Student: The target is a putative SAM-dependent methyltransferase from Gammaproteobacteria, with this sequence: MQRNQPPENDELWRAFYQKTLNRKPSPWTKRAIDLNRSGHKIAVDCGCGTGADIHYLSNSGYQVHGFDIQSEAIRICHERFGENALVEVENNSFEEYDYPSCGVMIAMSSLYFADPNQFESTWQRISDSLVSGGVFAGGFLGPEDSWVSEPGRDVTPLRREQVELLFEGYEIIEFHERNEPGKTKIGNLKHWHTFFVLAVKR

The starting design is a nanobody: QVQLVESGGGLVQAGGSLRLSCVVSGSIPSRYVIGWYRQAPGKQRELVAAINSKGNTAYVDSVKGRFTISKDNAKKTVYLQMNSLKPEDTADYFCNLLDLGRIIEEVWGQGTQVTVSS

The predicted pose of the binder on its target:
């Protein structure tokens, strides 16, 4: 099972990606653009999937750099955006990606699967690439999430106070905690514990 | 250092055409995006069209089918062909180069005015 992926069957994830081709962008991506005080119209989408946020960002005049560990998602992105002057996508991991300087950093539901043994350095590289006045929008997995105790799950849970410490150099605009039962992207039931952060880098 | 000089603006009747030119001088990076932007009075500068070093393009929805961005590498010039012009296309038009190297840097031209009368 590849690092940075949920442990679900690859075939199921491929079917999911096909179904998400016309999904709307996250409303938080619009918020991030509106809050970007840096004037730097470059965005990074960490774990971009099939590119709903990439589509929105490029149509908003951003140079967009996206990556995802799943090769099928990237194949779809190349089909969608291969001739778009504003979009660069690649198959890569959170740990190996070469983060460009950016004004908007998006990691909506992806950092849950970052390598826990490298998370501190990965976060530092993400945060360092974001320019002063730039915006981070993304989620983190909490310790009560049912994936934390599942055998064979390779996830990076953080306590609330650990998430707060990641953002010491930021003005936090929104901080939302989800701690409840719900469904996965492929329809399975689980307990969700997550934190969502929208923040402006000082 | 890279420098950008725009030309080709002017007054034109609605339905008419203009071609803007952006002459690029200096050390042109190997990876770049050149964009045409416009700014109407009291509004923020907005992207209109972009072309990258590979020749791929991008357009905002309001100009698709009416505007065409192109480049001539020999003349180091990027063009914006504007057809079927409308009064709402009235703005200052700016050329921008975004260097996609290790340090992403941006260069702006001085702008050229386009006025579309009804």
């Amino acid at each position: 099972m590849q690092r940075n992926q949920p442990p679900e069957n690859d075939e199921l994830w491929r079917a999911f990606y096909q179904k998400t081709l016309n999904r709307k962008p996250s409303p938080w991506t619009k918020r991030a653009i509106d809050l970007n005080r840096s004037g730097h119209k470059i965005a990074v989408d960490c774990g971009c999937g099939t590119g709903a946020d990439i589509h929105y960002l490029s149509n908003s005049g951003y140079q967009v750099h996206g990556f995802d560990i799943q090769s099928e998602a990237i194949r779809i992105c190349h089909e969608r955006f291969g001739e778009n002057a504003l979009v660069e996508v690649e198959n890569n991991s959170f740990e190996e990606y070469d983060y460009p300087s950016c004004g908007v950093m998006i990691a909506m539901s992806s950092l849950y699967f970052a390598d826990p043994n490298q998370f501190e350095s990965t976060w530092q590289r993400i945060s360092d690439s974001l320019v002063s006045g730039g915006v981070f929008a993304g989620g983190f997995l909490g310790p009560e999430d049912s994936w934390v105790s599942e055998p064979g799950r390779d996830v990076t849970p953080l306590r609330r106070e650990q998430v707060e410490l990641l953002f010491e150099g930021y003005e936090i605009i929104e901080f939302h905690e989800r701690n409840e039962p719900g469904k996965t992207k492929i329809g399975n039931l689980k307990h969700w514990h997550t934190f969502f952060v929208l923040a402006v880098k000082r | 250092q890279v420098q950008l000089v725009e030309s080709g603006g002017g007054l034109v009747q609605a339905g008419g055409s203009l071609r803007l030119s952006c002459v690029v001088s200096g050390s042109i990076p190997s990876r770049y995006v050149i964009g045409w932007y416009r700014q109407a009075p009291g509004k923020q500068r907005e992207l209109v069209a972009a072309i990258n070093s590979k020749g791929n393009t991008a357009y905002v929805d309001s100009v698709k089918g009416r505007f065409t961005i192109s480049k001539d590498n020999a003349k180091k010039t990027v063009y914006l062909q504007m057809n079927s012009l409308k009064p709402e296309d009235t703005a200052d038009y700016f050329c921008n180069l975004l260097d996609l190297g290790r340090i992403i840097e941006e260069v702006w031209g001085q702008g050229t005015q386009v006025t579309v009368s009804s």

How does it sit?

Tutor: All structures and binding outcomes here are computed from modelled interfaces, not measured. Numbering runs sequentially along each chain. In CDR2, Ala50, Asn52, Asn56, Thr57 and Ala58 lie along the target loop from Gly82 to Leu86. In CDR3, Leu98, Leu100 and Ile104 cover target strand residues Ile42 and Gln63, while framework Leu47 meets target Gly61.

Student: Step 1 is Arg31His + Val33Ile + Asn56Ser. Arg31 and Val33 graze the target, while Asn56 hydrogen-bonds to its Gly82 backbone. What happens?

Tutor: This is expected to hurt badly. The nanobody cannot be placed reliably, so its new contacts are unknown. Serine may be too short for that bond, though any of the three could be responsible.

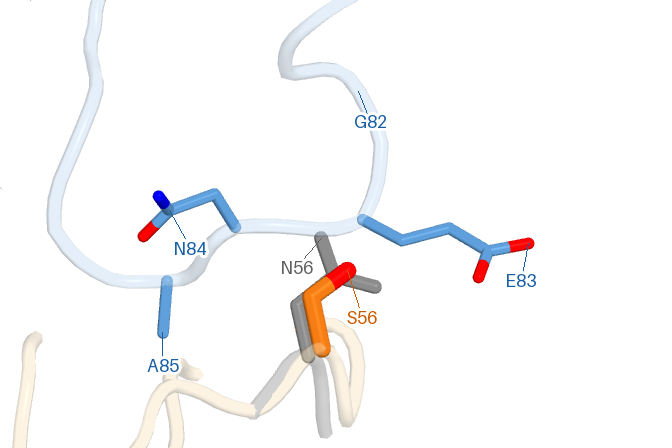
Asn56Ser near target Gly82 and Glu83, with the old side chain gray, the new one orange and target residues blue. Only one of the repeated predictions is pictured each time, with dashes for its possible hydrogen bonds; the text follows the consensus of the predictions, so the two can differ.

Student: Step 2 makes Ala50Tyr + Ala58Phe + Leu100Pro on the starting baseline. Both alanines touch target Leu86, and Leu100 touches target Gln63.

Tutor: It is a much poorer predicted binder, with no dependable placement. Two aromatic rings may crowd target Leu86, and proline could distort CDR3.

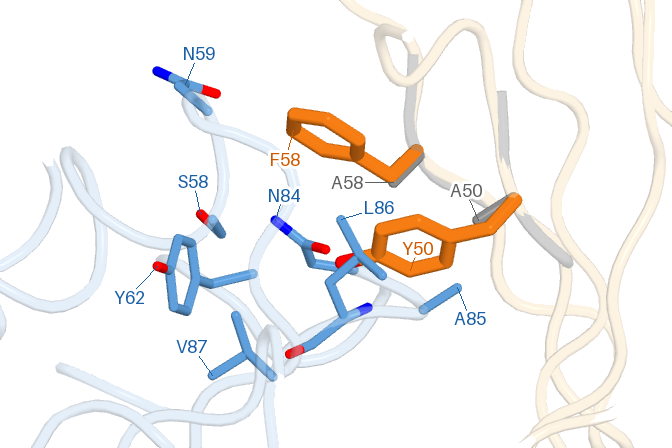
Ala50Tyr + Ala58Phe overlaid on the baseline pose, near target Ala85 and Leu86.

Student: Step 3 is Val33Ala + Asn56Asp + Ile104Phe, revisiting two positions and replacing a contact with target Ile42.

Tutor: Binding is expected to be far weaker, and the arrangement is uncertain. Aspartate may be repelled by target Glu83, which Asn56 lies against, and phenylalanine may be too bulky.

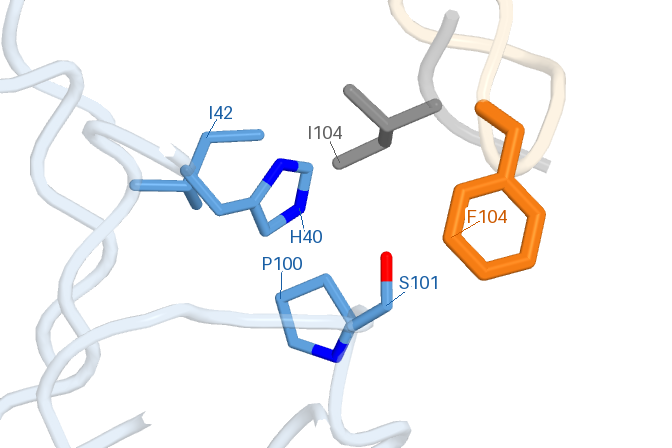
Ile104Phe overlaid on the baseline pose, near target His40 and Ile42.

Student: What about step 4, Ala50Met + Ile51Leu + Leu98Gln + Leu100Gly? Ala50 meets target Leu86, Ile51 skims target Ala85, and the leucines cover target Ile42 and Gln63.

Tutor: Together they are expected to hurt greatly. No clear interface emerges, perhaps because losing both leucines strips nonpolar cover from the target strands.

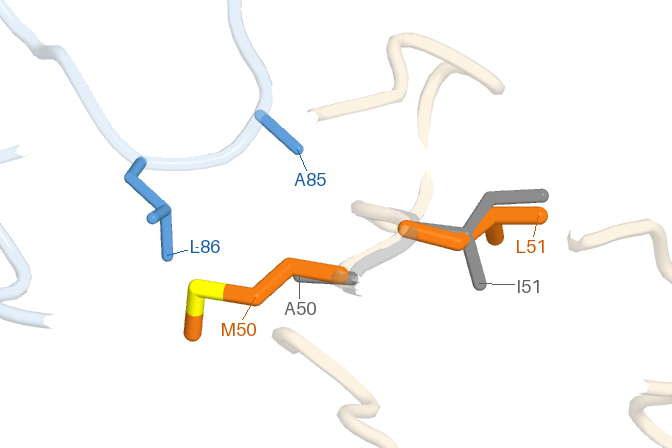
Ala50Met + Ile51Leu overlaid on the baseline pose, near target Ala85 and Leu86.

Student: Step 5 is Lys54Arg + Thr57Ser + Leu100Tyr. Lys54 has no lasting partner, Thr57 bonds backbone to backbone with target Ala85, and Leu100 rests on target Gln63.

Tutor: This is a far better predicted binder and becomes the baseline. Tyr100 keeps target Gln63, reaches target His65 and hydrogen-bonds to target Glu88. Ser57 retains the backbone bond, and Arg54 brushes target Val87 and Glu88. Nearby, the backbones of binder Gly101 and Arg102 gain bonds to target Ser101, and Ile104 meets target His40. Tyrosine plausibly contributes, offering a broad ring to the strands and a hydroxyl to the carboxylate, but its effect is not isolated.

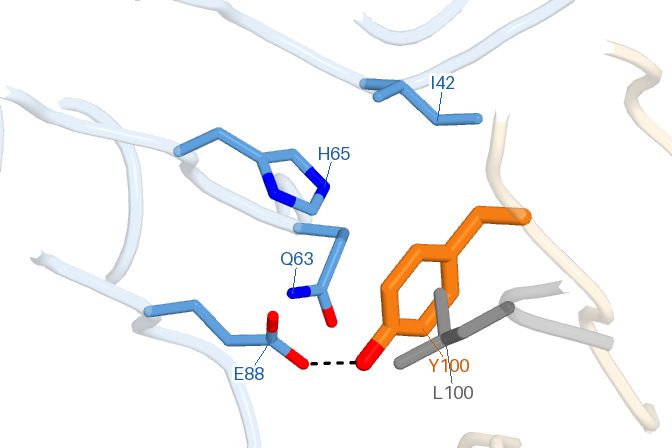
Leu100Tyr among target Ile42, Gln63, His65 and Glu88.

Student: Step 6, Pro29Ser + Ser57Thr + Ala58Ser + Tyr100Leu, reverses two of those substitutions. Pro29 has no stable contact, and Ala58 touches target Leu86.

Tutor: The variant is expected to be a much weaker binder, and its position is unresolved. Leucine cannot supply tyrosine's hydrogen bond, which may be part of the loss.

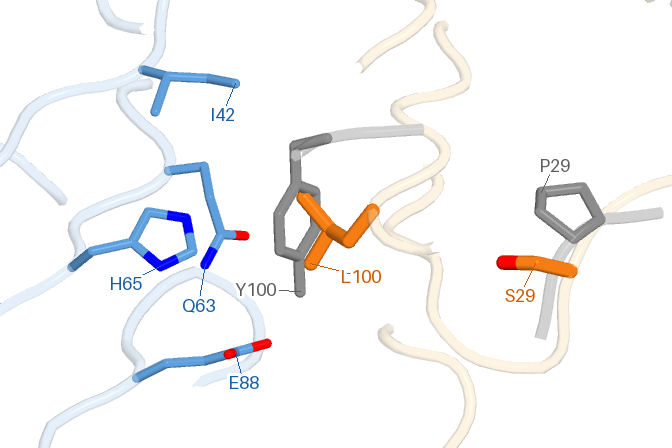
Tyr100Leu + Pro29Ser, with target Gln63, His65 and Glu88.

Student: Step 7 is Ile51Phe + Asn56Gln + Tyr100Phe + Gly101Arg. The first two sit along the target's Gly82 loop, Tyr100 bonds to target Glu88, and Gly101 to target Ser101.

Tutor: These are expected to hurt severely, leaving no trustworthy structure. Phenylalanine lacks the hydroxyl, and arginine may disfavor a backbone shape that glycine allows.

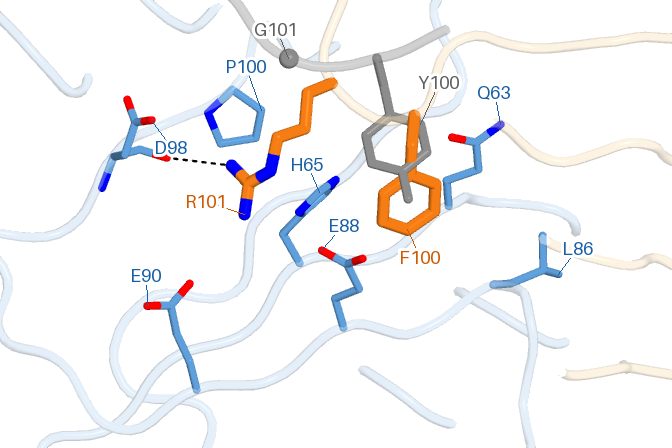
Tyr100Phe + Gly101Arg, with target His65, Glu88 and Asp98.

Student: And step 8, Ser57Gly + Tyr100Phe + Arg102Lys? Ser57 bonds to target Ala85, Tyr100 to target Glu88, and Arg102 forms a salt bridge with target Asp98.

Tutor: That gives a far poorer predicted binder with uncertain contacts. Lysine keeps the charge but has different bonding geometry; the missing hydroxyl or a looser CDR2 could also matter.

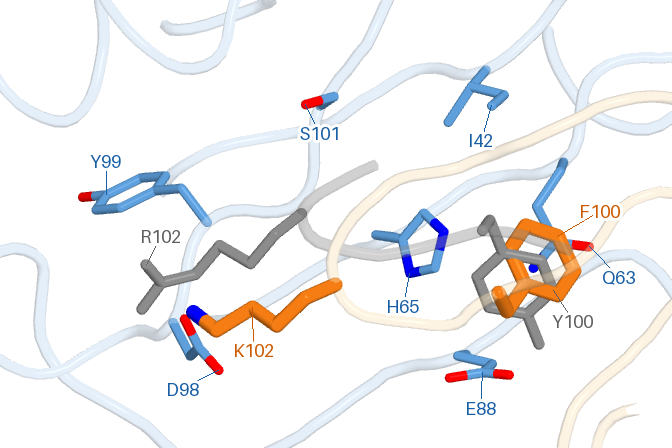
Tyr100Phe + Arg102Lys overlaid on the baseline pose, near target Glu88, Asp98 and Ser101.

Student: Step 9 is Ala58Ser + Ile103Gly + Ile104Val. Ala58 meets target Leu86, Ile103 grazes target Ser101, and Ile104 lies against target His40, Ile42 and Ser101.

Tutor: It is expected to bind far more weakly, with no settled orientation. Trimming both isoleucines may leave this version of CDR3 poorly supported.

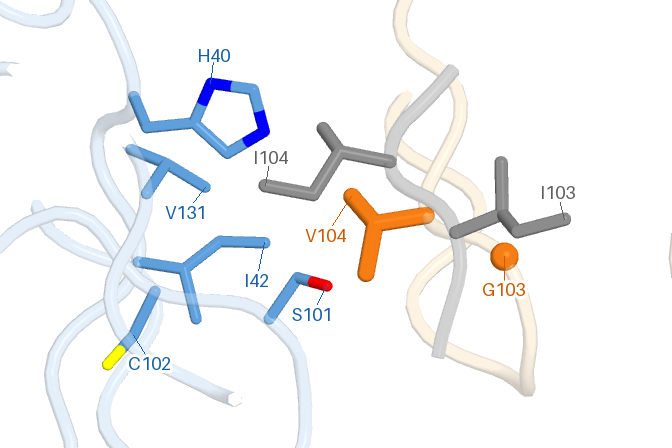
Ile104Val + Ile103Gly near target His40, Ile42 and Ser101.

Student: Step 10 is Ser57Asp + Ala58Phe + Arg102Asn, at residues contacting target Ala85, Leu86 and Asp98, respectively.

Tutor: The combination is expected to hurt a great deal. Its contacts cannot be read, but asparagine cannot keep a salt bridge, and phenylalanine may crowd the target loop.

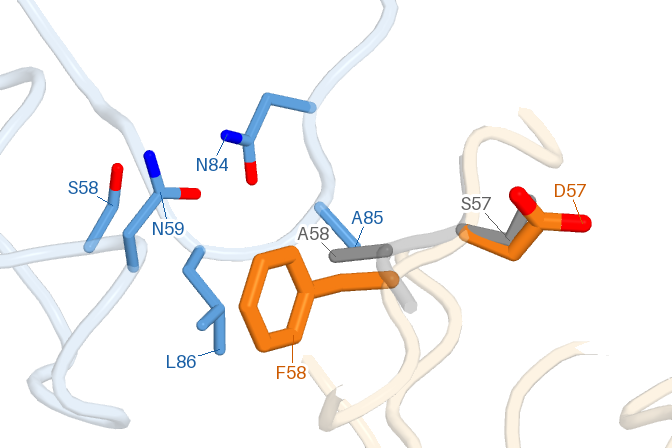
Ala58Phe + Ser57Asp near target Asn84, Ala85 and Leu86.

Student: In step 11, Asn52Gly + Gly101Asp + Ile104Gly, the old residues touch target Ala85, Ser101 and the Ile42 patch. How does it fare?

Tutor: It is a much poorer predicted binder and finds no definite seat. The new glycines remove contacting side chains and probably loosen both loops.

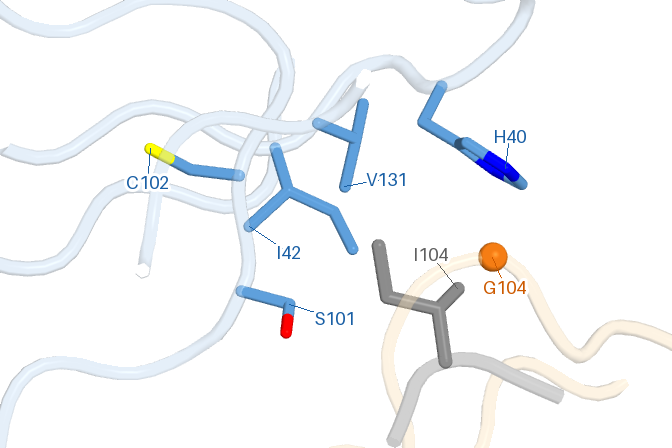
Ile104Gly overlaid on the baseline pose, near target His40, Ile42 and Ser101.

Student: Step 12 is Asn56Lys + Ala58Leu + Tyr100His + Ile104Trp. Their present target partners include Glu83, Leu86, Glu88 and Ile42, in that order.

Tutor: A far weaker binder is expected, without a reliable complex. Three side chains grow, so crowding is plausible, and histidine may lack tyrosine's reach.

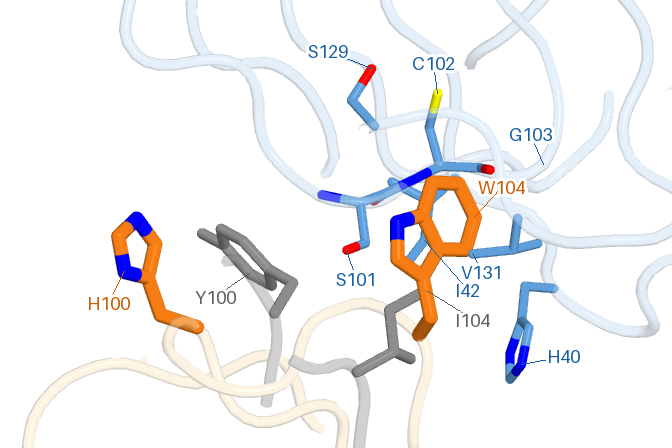
Ile104Trp + Tyr100His overlaid on the baseline pose, with target His40, Ile42 and Ser101.

Student: Step 13 is Val33Thr + Tyr100Phe + Ile104Val. Val33 skims the target, Tyr100 bonds to its Glu88, and Ile104 covers its Ile42.

Tutor: These are expected to hurt sharply, and the interface is undefined. Every variant with Phe100 so far fares poorly, suggesting that the hydroxyl matters, although other substitutions always accompany it.

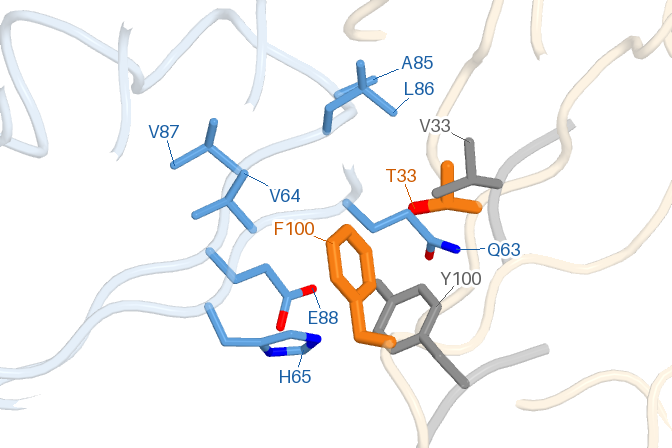
Tyr100Phe + Val33Thr near target Gln63, His65 and Glu88.

Student: Step 14 is Ala58Ser + Asp99Met + Ile103Gly + Ile104Val. Asp99 has no regular target contact; the others touch target Leu86, Ser101 and the Ile42 patch.

Tutor: This is expected to help, and it becomes the baseline. The nanobody shifts. Ser58 hydrogen-bonds to target Asn84 and the Ala85 backbone, Val104 moves onto target Pro100, and Gly103 grazes target Asp98. Arg31 gains a salt bridge with target Glu88, Arg45 a backbone bond to target Lys41, and Leu47 contact with target Leu86. In exchange, Ser57 loses its backbone bond, Ala50 leaves target Leu86, and Tyr100 leaves target Gln63.

Only Asp99Met separates this from step 9, so it makes the difference in this combination. Met99 has no consistent target partner, so contacts do not explain why. Removing the charge may change how CDR3 folds.

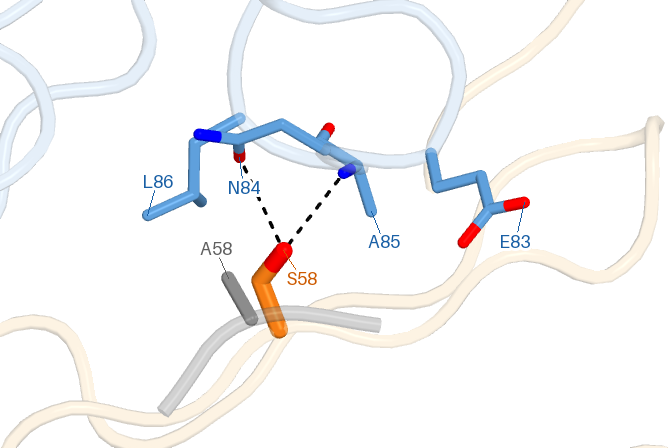
Ala58Ser beside target Glu83, Asn84, Ala85 and Leu86.

Student: Step 15 is Val33Gly + Leu98Asn + Glu106Leu. Val33 now meets target Glu88, Leu98 covers target Ile42 and Gln63, and Glu106 hydrogen-bonds to target His40.

Tutor: The result is a far poorer predicted binder that cannot be positioned with confidence. Polar asparagine probably suits target Ile42 poorly, and glycine may leave a gap.

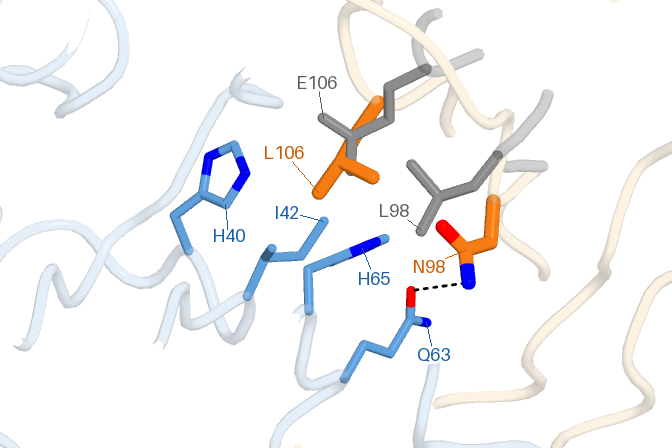
Leu98Asn + Glu106Leu near target His40, Ile42 and Gln63.

Student: How about step 16, Asn52Val + Ser58Asn + Leu98Phe + Tyr100Arg? Asn52 and Ser58 contact target Ala85, Leu98 covers target Ile42, and Tyr100 now bonds to target His65.

Tutor: It is expected to be a much weaker binder, with no clear binding mode. Arginine removes the ring lying on the strands, and the larger residues at 58 and 98 may not fit.

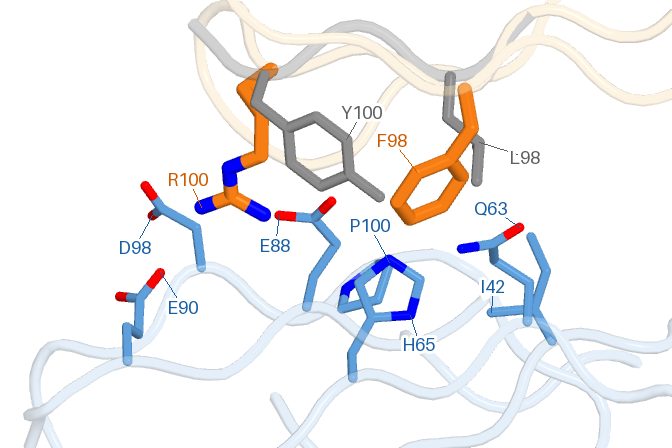
Tyr100Arg + Leu98Phe overlaid on the baseline pose, near target Ile42, His65 and Glu88.

Student: Step 17 is Asn56Arg + Ser58Asp + Glu106Ser. Asn56 leans on target Glu83, Ser58 bonds to target Asn84 and Ala85, and Glu106 to target His40.

Tutor: This set is expected to hurt heavily, and the new contacts are indeterminate. Unlike serine, aspartate cannot donate a hydrogen bond, and its charge may be costly against the loop.

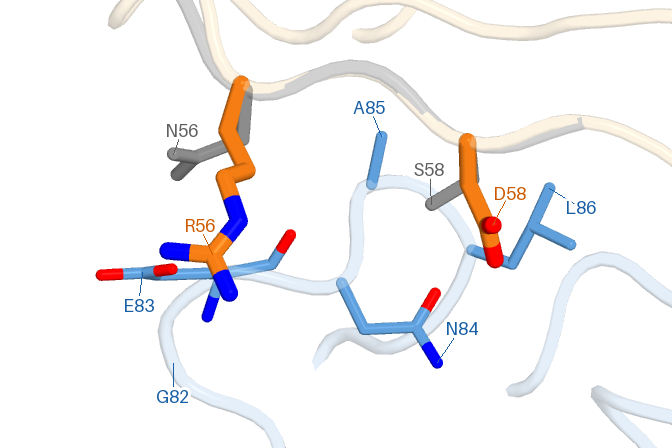
Ser58Asp + Asn56Arg overlaid on the baseline pose, near target Glu83, Asn84 and Ala85.

Student: Step 18 is Pro29Ser + Leu98Ile + Glu106Thr. Pro29 still lacks a partner, Leu98 covers target Ile42 and Gln63, and Glu106 bonds to target His40.

Tutor: This is a better predicted binder, and all three are kept. Ser29 makes no lasting contact, Ile98 only brushes target Ile42, Gln63 and His65, and Thr106 skims target Ser101. Framework Gln44 gains a bond to the target's Gly39 backbone, and the Gly103 backbone bonds to target Asp98, while Arg45 loses its bond. The substituted residues' own contacts do not explain the gain; they may let neighbors settle more favorably.

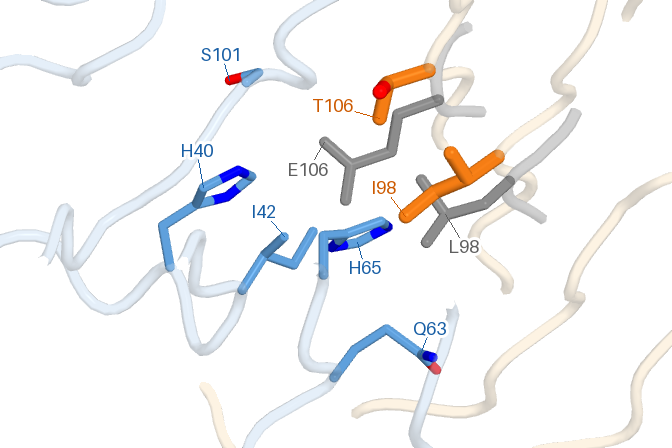
Leu98Ile + Glu106Thr near target His40, Ile42, Gln63 and Ser101.

Student: Which design is best overall?

Tutor: That one, combining steps 5, 14 and 18. It has a confidently modelled interface and is expected to be a far stronger binder than the start: QVQLVESGGGLVQAGGSLRLSCVVSGSISSRYVIGWYRQAPGKQRELVAAINSRGNSSYVDSVKGRFTISKDNAKKTVYLQMNSLKPEDTADYFCNLIMYGRGVETVWGQGTQVTVSS

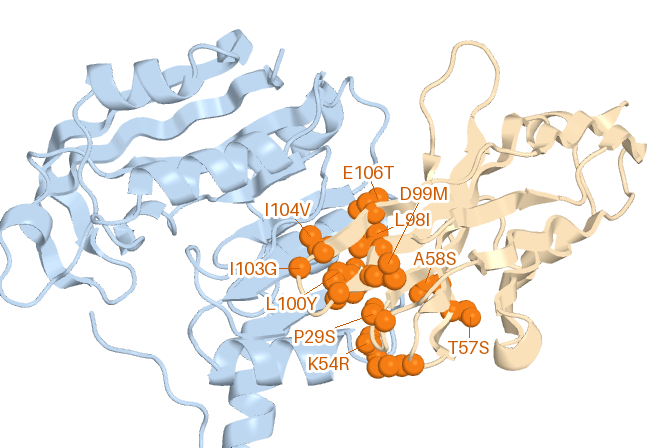
The final complex, with the target pale blue, the binder pale orange and side chains differing from the start as orange spheres.

Student: So what does this target want from a binder?

Tutor: The predictions favor tyrosine at binder position 100, against target His65 and Glu88, and a small hydrogen-bonding serine at 58, against target Asn84 to Leu86. Asn52 and Asn56 line the same target loop. Arginines at 31 and 54 pair with target Glu88, and Arg31 also reaches target Glu90.

In CDR3, they favor aliphatic residues at 98 and 104, with Gly103 and Val104 faring well only alongside Met99. The framework takes part too: Gln44 bonds to the target backbone at Asn36 and Gly39, Leu47 covers target Gly61, Tyr62 and Leu86, and Trp108 meets target His40.

They disfavor variants that replace Tyr100, put bulky residues at 50, 58 or 104, add aspartate at 56 to 58, or make 98 polar. Because the substitutions come in groups, these are patterns across combinations, and each residue's share remains uncertain.